Q: What is the target?

A: It is a TonB C-terminal domain-containing protein from Chondromyces crocatus. The site spans a helix and a neighbouring beta strand.

Q: The target sequence is: MTGDVPKIDQKLAKLTDKIATCIADHGGLSAKSATLKLQFLVRTTGRAESVEIASKKSISDEAAQCVRTLLKGRSVGTPSDDPTGVTLTITLKPR

The starting binder, a nanobody numbered sequentially along its chain, is: QVQLVESGGGLVRTGGSLRLSCAASGSISFDDLYKWYRQAPGLQREWIATIYKFNIILYASSVEGRFTGSRENEETVYLYLNNLEPEDTAVYYCEVVLIDSGQSYWGQGTQVTVSS

Modelled complex:
Amino acid sequence: MTGDVPKIDQKLAKLTDKIATCIADHGGLSAKSATLKLQFLVRTTGRAESVEIASKKSISDEAAQCVRTLLKGRSVGTPSDDPTGVTLTITLKPR
Amino acid sequence: QVQLVESGGGLVRTGGSLRLSCAASGSISFDDLYKWYRQAPGLQREWIATIYKFNIILYASSVEGRFTGSRENEETVYLYLNNLEPEDTAVYYCEVVLIDSGQSYWGQGTQVTVSS
């Protein structure tokens, strides 16, 4: 686990429908799977700040930016340290 | 009430591959999430992956690119372990977290042993 934001998994569960919509609205997946890596900071507010797309594969720029926007300012949980850097690597597969 | 059973562990050589399975019984919804962990002797349990609906999957950096999760349906998830190294030797555990209640359930684990 990158960084110590213990509740992040449960907080992100609330975004999964919106993440799927980002993909569907922006051309879907261009391959059998896609990878999206995002990096951000969490400060004492518990919100994702400075959200950047670190890398992507087999996903449109528009879909990746849609997901980045979902994370900006989102409550992701109390970090163990201020600031805590978080790297999320998300694999997306069609059903 | 939920019961989980992991399977698919075993002895493999360095560079080998395994597929772990987690089968759940009981009241599981599509919205509930699964997590994979491992614990080597004398070490703290380590989170490996979280599997959400729609096959949205998060990975720990330590296993990114080598391990692949998948969700077949509400009750079954897999973890594909590739390019295994001796340091991957551990008991692998599956957890399901019920989103509505926050309640979690665990399996008893499946042993993975990687020899040089």

How do they meet?

A: Mostly through the binder's CDR2. Its Thr50, Tyr52, Lys53 and Phe54 face the target helix from Asp9 to Ala20, while its Ile57 and Tyr59 pair backbones with target Thr91 and Thr89. Every structure here, like every gain, loss or tie, is a computational estimate rather than a measurement.

Q: Is Thr50→Val + Asn55→Tyr, in CDR2, likely to hurt the interaction?

A: Yes, predicted binding falls sharply. Thr50 hydrogen-bonds to target Asp9 and Asn55 rests against target Lys93, but the candidate has no reliable pose. Valine lacks threonine's hydroxyl, which may matter, though the mutations cannot be separated.

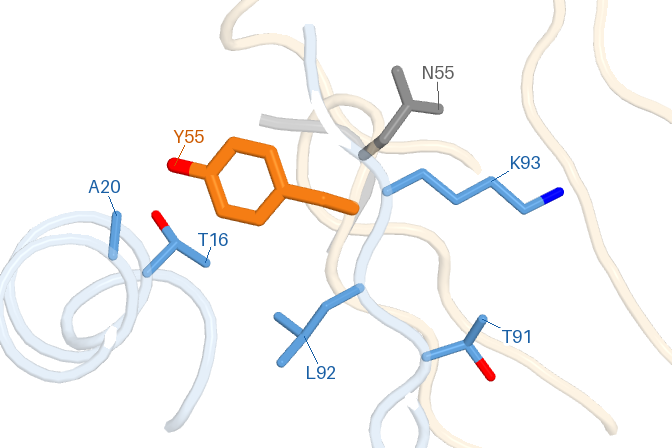
Asn55→Tyr near target Thr91, Leu92 and Lys93, with the old side chain gray, the new one orange and target residues blue. In every panel, a dashed line is a polar contact in that particular model; the text counts only contacts that most of the models share.

Q: Does Tyr52→Leu + Phe54→Asp + Asn55→Gly improve recognition?

A: No, predicted recognition worsens. Leu52 loses tyrosine's hydrogen bond to the target Asp9 backbone. Asp54 replaces a ring lying over target Thr16, Asp17 and Ala20 with a negative charge close to Asp17. These costs probably outweigh Gly55's new backbone bond to target Lys93.

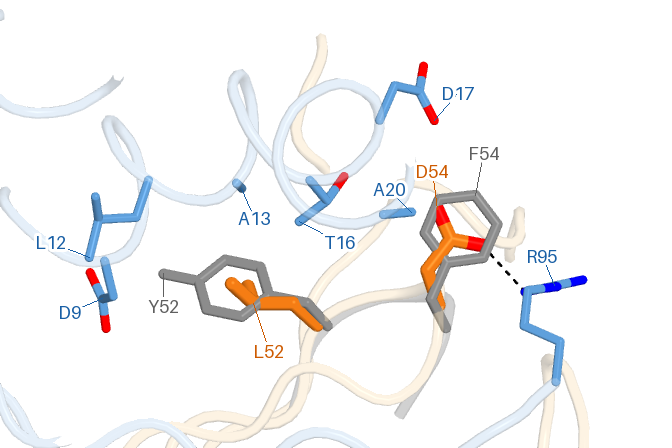
Tyr52→Leu + Phe54→Asp beside target Asp9, Ala13, Thr16 and Asp17.

Q: Is it true that Phe54→Val + Asn55→His + Ile56→Leu binds more poorly than the incumbent, the best design so far?

A: Yes, far more poorly in the prediction, with no dependable pose. Ile56 normally sits between helix and strand, touching target Thr16, Ile19 and Leu92. Reshaping it while removing the ring at 54 may spoil that fit.

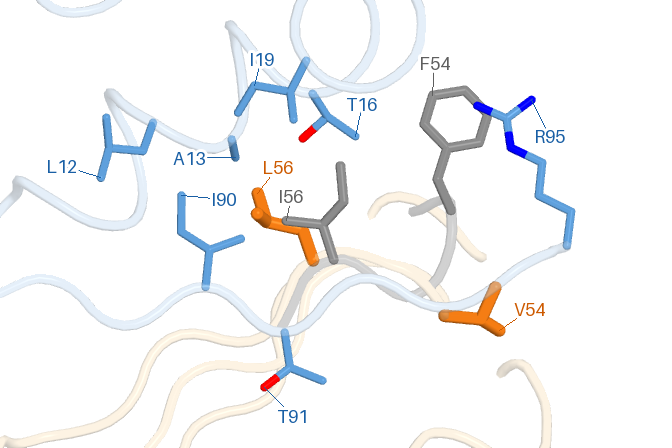
Ile56→Leu + Phe54→Val near target Leu12, Thr16, Ile19 and Ile90.

Q: How does Asn55→Trp alter recognition?

A: Predicted recognition worsens. Tryptophan keeps the contact with target Lys93 and reaches Arg95, but binder Thr50 loses its hydrogen bond to target Asp9. Bulk at one end of the site may unsettle the other.

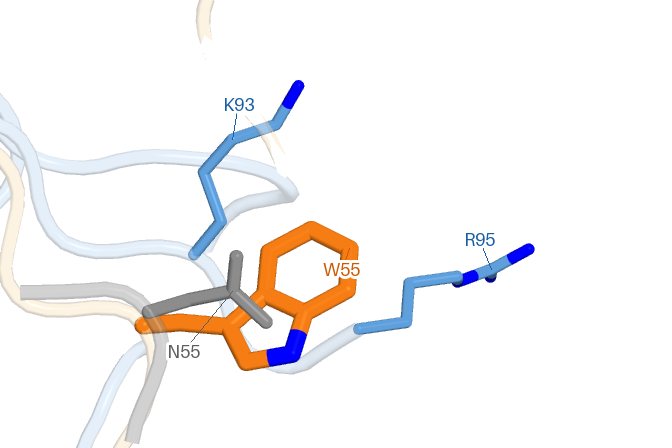
Asn55→Trp beside target Lys93 and Arg95.

Q: Would Lys53→Arg + Phe54→Tyr + Leu58→Ala tighten or loosen the grip?

A: Neither, by prediction, so the incumbent stays. Arg53 preserves the salt bridge to target Asp17, and Tyr54 adds a hydrogen bond to it. Ala58 gives up leucine's contact with target Ile90 and only grazes the strand. Gains and losses may cancel.

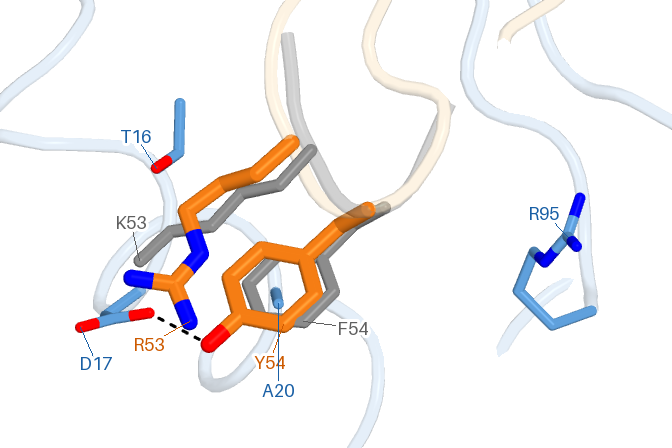
Phe54→Tyr + Lys53→Arg beside target Thr16, Asp17 and Ala20.

Q: Is Asn55→Asp + Leu58→Phe + Ile99→Phe likely to hurt the interaction?

A: Yes, it is predicted to. Asp55 still meets target Lys93, Phe58 reaches beyond target Ile90 to Met1, Leu12 and Leu88, and Phe99 in CDR3 settles against target Ala13, which isoleucine only brushes. These fuller contacts do not explain the decline.

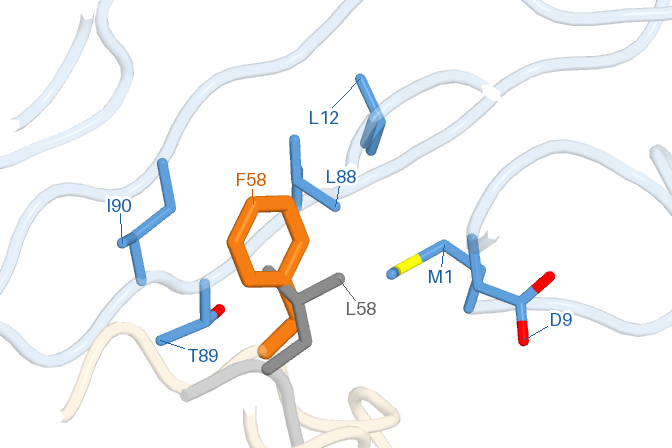
Leu58→Phe among target Met1, Leu12, Leu88 and Ile90.

Q: Does Leu33→Thr + Phe54→Tyr + Leu58→Asp confer better recognition?

A: No, computed recognition is far worse, and no trustworthy pose emerges. Leu33 in CDR1 only skims target Asp9 and Ala13, while Leu58 lies against target Ile90. Putting a charge on that nonpolar surface is a plausible cause, though it is not isolated.

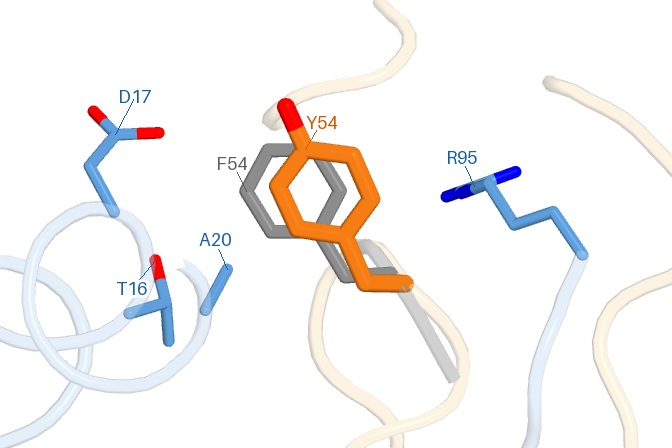
Phe54→Tyr, with the candidate overlaid on the incumbent's pose, near target Thr16, Asp17 and Ala20.

Q: Does Thr50→Ser + Phe54→Arg bind more poorly than the incumbent?

A: Yes, predicted binding is much weaker, with no convincing pose. Serine keeps a hydroxyl but lacks the methyl that may seat Thr50 against target Asp9. Arginine trades a flat ring on the helix for a flexible, charged chain. Either could be responsible.

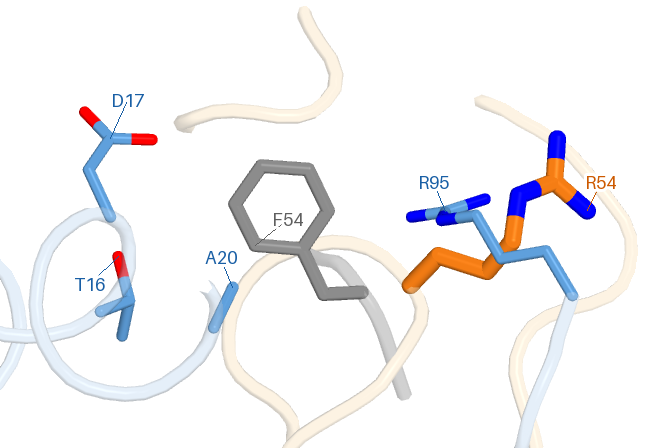
Phe54→Arg, with the candidate overlaid on the incumbent's pose, near target Thr16, Asp17 and Arg95.

Q: How does Phe54→Ile alone alter recognition?

A: It worsens in the model. Isoleucine keeps target Ala20 and gains Leu92 but leaves Thr16 and Asp17, and binder Asn55 comes off target Lys93. Being hydrophobic seems insufficient here without the ring's broad face.

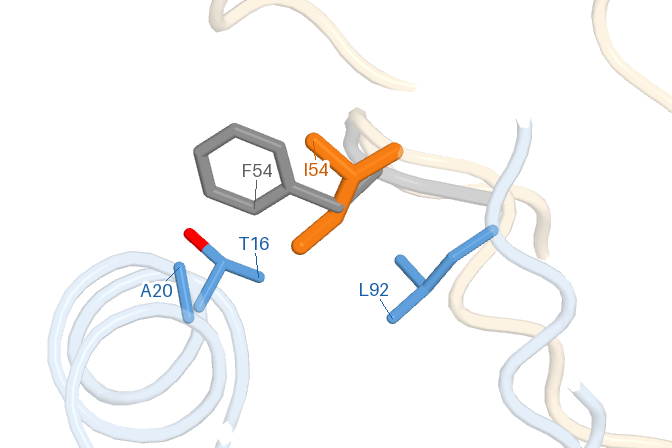
Phe54→Ile, with the old binder overlaid on the new pose, near target Thr16, Ala20 and Leu92.

Q: Would Asn55→Asp + Val97→Phe tighten or loosen the grip?

A: Tighten it, by prediction, and this candidate becomes the incumbent. In CDR3, Phe97 leans on target Gln10, which valine scarcely reaches. Binder Lys35 gains a hydrogen bond to that glutamine and binder Leu33 closes on it and on target Ala13, although binder Tyr52 leaves target Leu12. Asp55 stays against target Lys93, where its charge may help, but no salt bridge appears. Neither mutation can take sole credit.

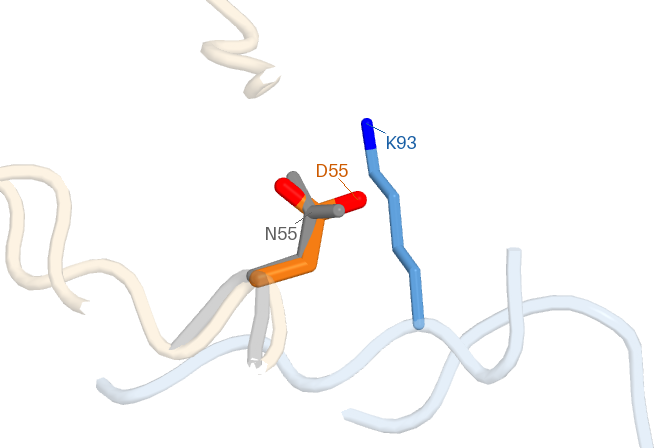
Asn55→Asp beside target Lys93.

Q: On this incumbent, is Tyr52→Leu + Phe54→Asp + Asp55→Gly likely to hurt?

A: Yes, the predicted loss is large. Leu52 again drops the bond to target Asp9, Gly55 hardly meets target Lys93, and binder Lys35 loses its bond to target Gln10. Asp54 forms a salt bridge with target Arg95 but sits near Asp17, which probably repels it.

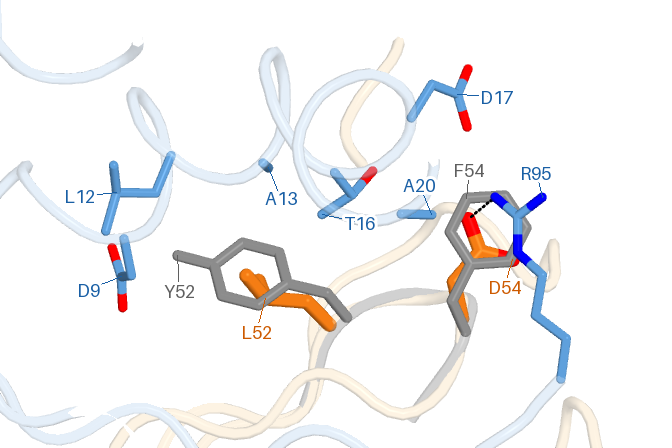
Tyr52→Leu + Phe54→Asp near target Asp9, Thr16, Asp17 and Arg95.

Q: Does Phe54→Tyr alone improve recognition?

A: No, predicted recognition is about the same, and the mutation is not kept. The ring holds its contacts and the hydroxyl bonds to target Asp17, while binder Tyr59 loses contact with target Thr91. The new bond may do little more than replace one to water.

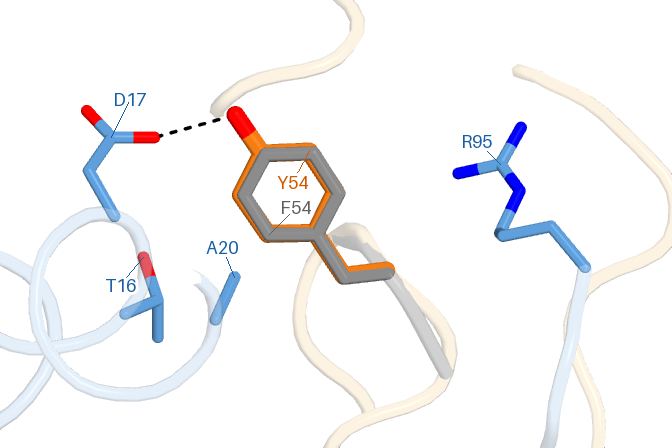
Phe54→Tyr beside target Thr16, Asp17 and Ala20.

Q: Is it true that Ile57→Thr binds more poorly than the incumbent?

A: No, it is predicted to bind more strongly and is carried forward. Its backbone bond to target Thr91 persists. Nearby, binder Tyr59 gains contact with target Thr89 and a hydrogen bond to Thr91, while binder Trp47 leaves target Met1. The benefit may be indirect, through better seating of the paired strands.

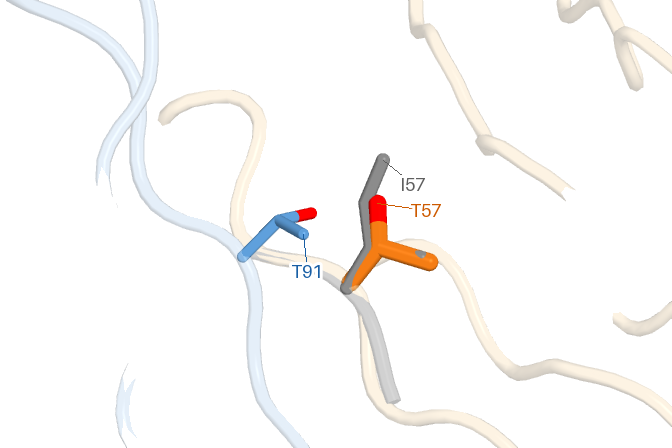
Ile57→Thr beside target Thr91.

Q: How does Phe54→Tyr + Thr57→Leu + Tyr59→Trp alter recognition?

A: Predicted recognition improves, making this the incumbent. Tyr54 adds its bond to target Asp17, Leu57 keeps the backbone pairing, and Trp59 retains tyrosine's contacts with target Thr89 and Thr91. Since Tyr54 alone is neutral on an earlier incumbent, the larger ring or the leucine may contribute, but the contacts do not settle which.

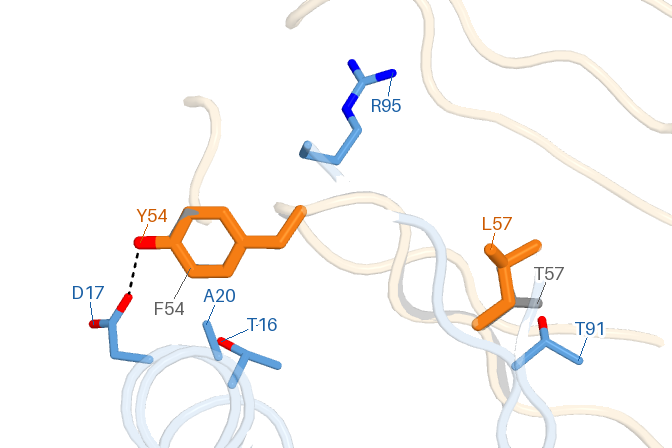
Phe54→Tyr + Thr57→Leu near target Thr16, Asp17, Ala20 and Thr91.

Q: Would Tyr54→Asp tighten or loosen the grip?

A: Loosen it greatly in the prediction, leaving no credible pose. This single mutation removes the ring covering target Thr16, Asp17 and Ala20, along with its hydrogen bond. Lost packing and repulsion from Asp17 are the likely reasons.

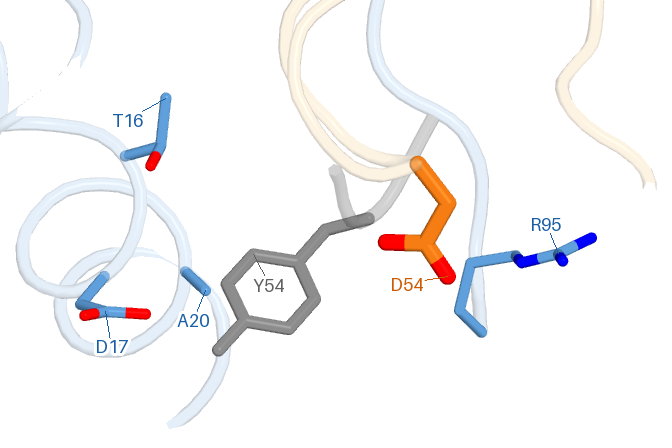
Tyr54→Asp, with the candidate overlaid on the incumbent's pose, near target Thr16, Asp17 and Ala20.

Q: Is Asp55→Glu + Ile99→Val likely to hurt the interaction?

A: Yes, predicted binding drops steeply. Asp55 lies against target Lys93 and Ile99 grazes target Ala13, but neither replacement holds a consistent contact. The binder shifts, its Lys35 losing packing with target Gln10 and its Trp59 with target Thr91. Why such conservative mutations move it is unclear.

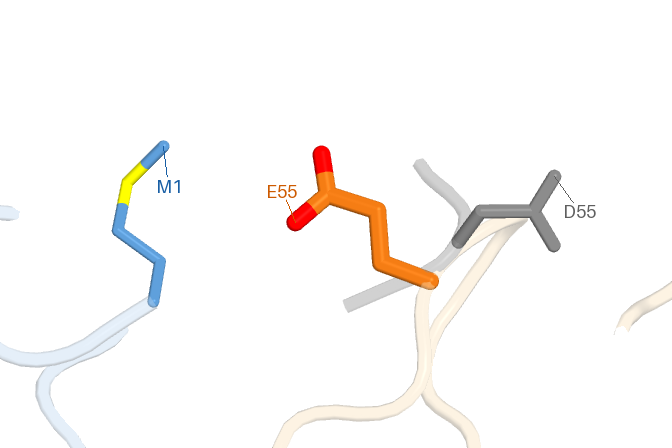
Asp55→Glu, with the old binder overlaid on the new pose and target Met1 drawn.

Q: Which design comes out best?

A: The one carrying Phe54→Tyr + Asn55→Asp + Ile57→Leu + Tyr59→Trp + Val97→Phe. It is predicted to bind far better than the start, with a confidently modelled interface.

Its sequence is: QVQLVESGGGLVRTGGSLRLSCAASGSISFDDLYKWYRQAPGLQREWIATIYKYDILLWASSVEGRFTGSRENEETVYLYLNNLEPEDTAVYYCEVFLIDSGQSYWGQGTQVTVSS

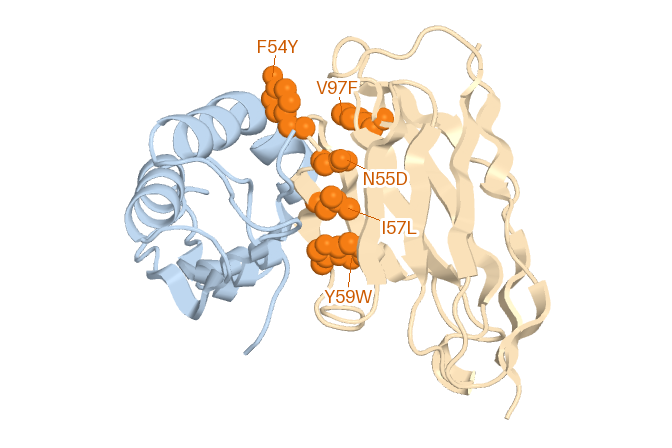
The final complex, with the target pale blue, the binder pale orange and side chains that differ from the start as orange spheres.

Q: What does this target want from a binder?

A: Along the helix, the predictions favor an aromatic ring, Phe or Tyr, at binder position 54, and a positive residue at 53 for target Asp17. They also favor keeping binder Lys35, Thr50 and Tyr52 around target Asp9, and binder Ile56 between helix and strand, though none of these four is varied alone.

Along the strand, they favor backbone pairing from binder positions 57 and 59, best with Leu and Trp, flanking a modest nonpolar residue at 58. Binder Asp55 by target Lys93 and binder Phe97 on target Gln10 are favored as a pair.

They argue against losing the ring at 54, especially to aspartate, and against tryptophan at 55. Less certainly, since the evidence comes from combined mutations, they disfavor replacing Thr50 or Tyr52, or putting aspartate or phenylalanine at 58. Extra contacts alone do not ensure better predicted binding.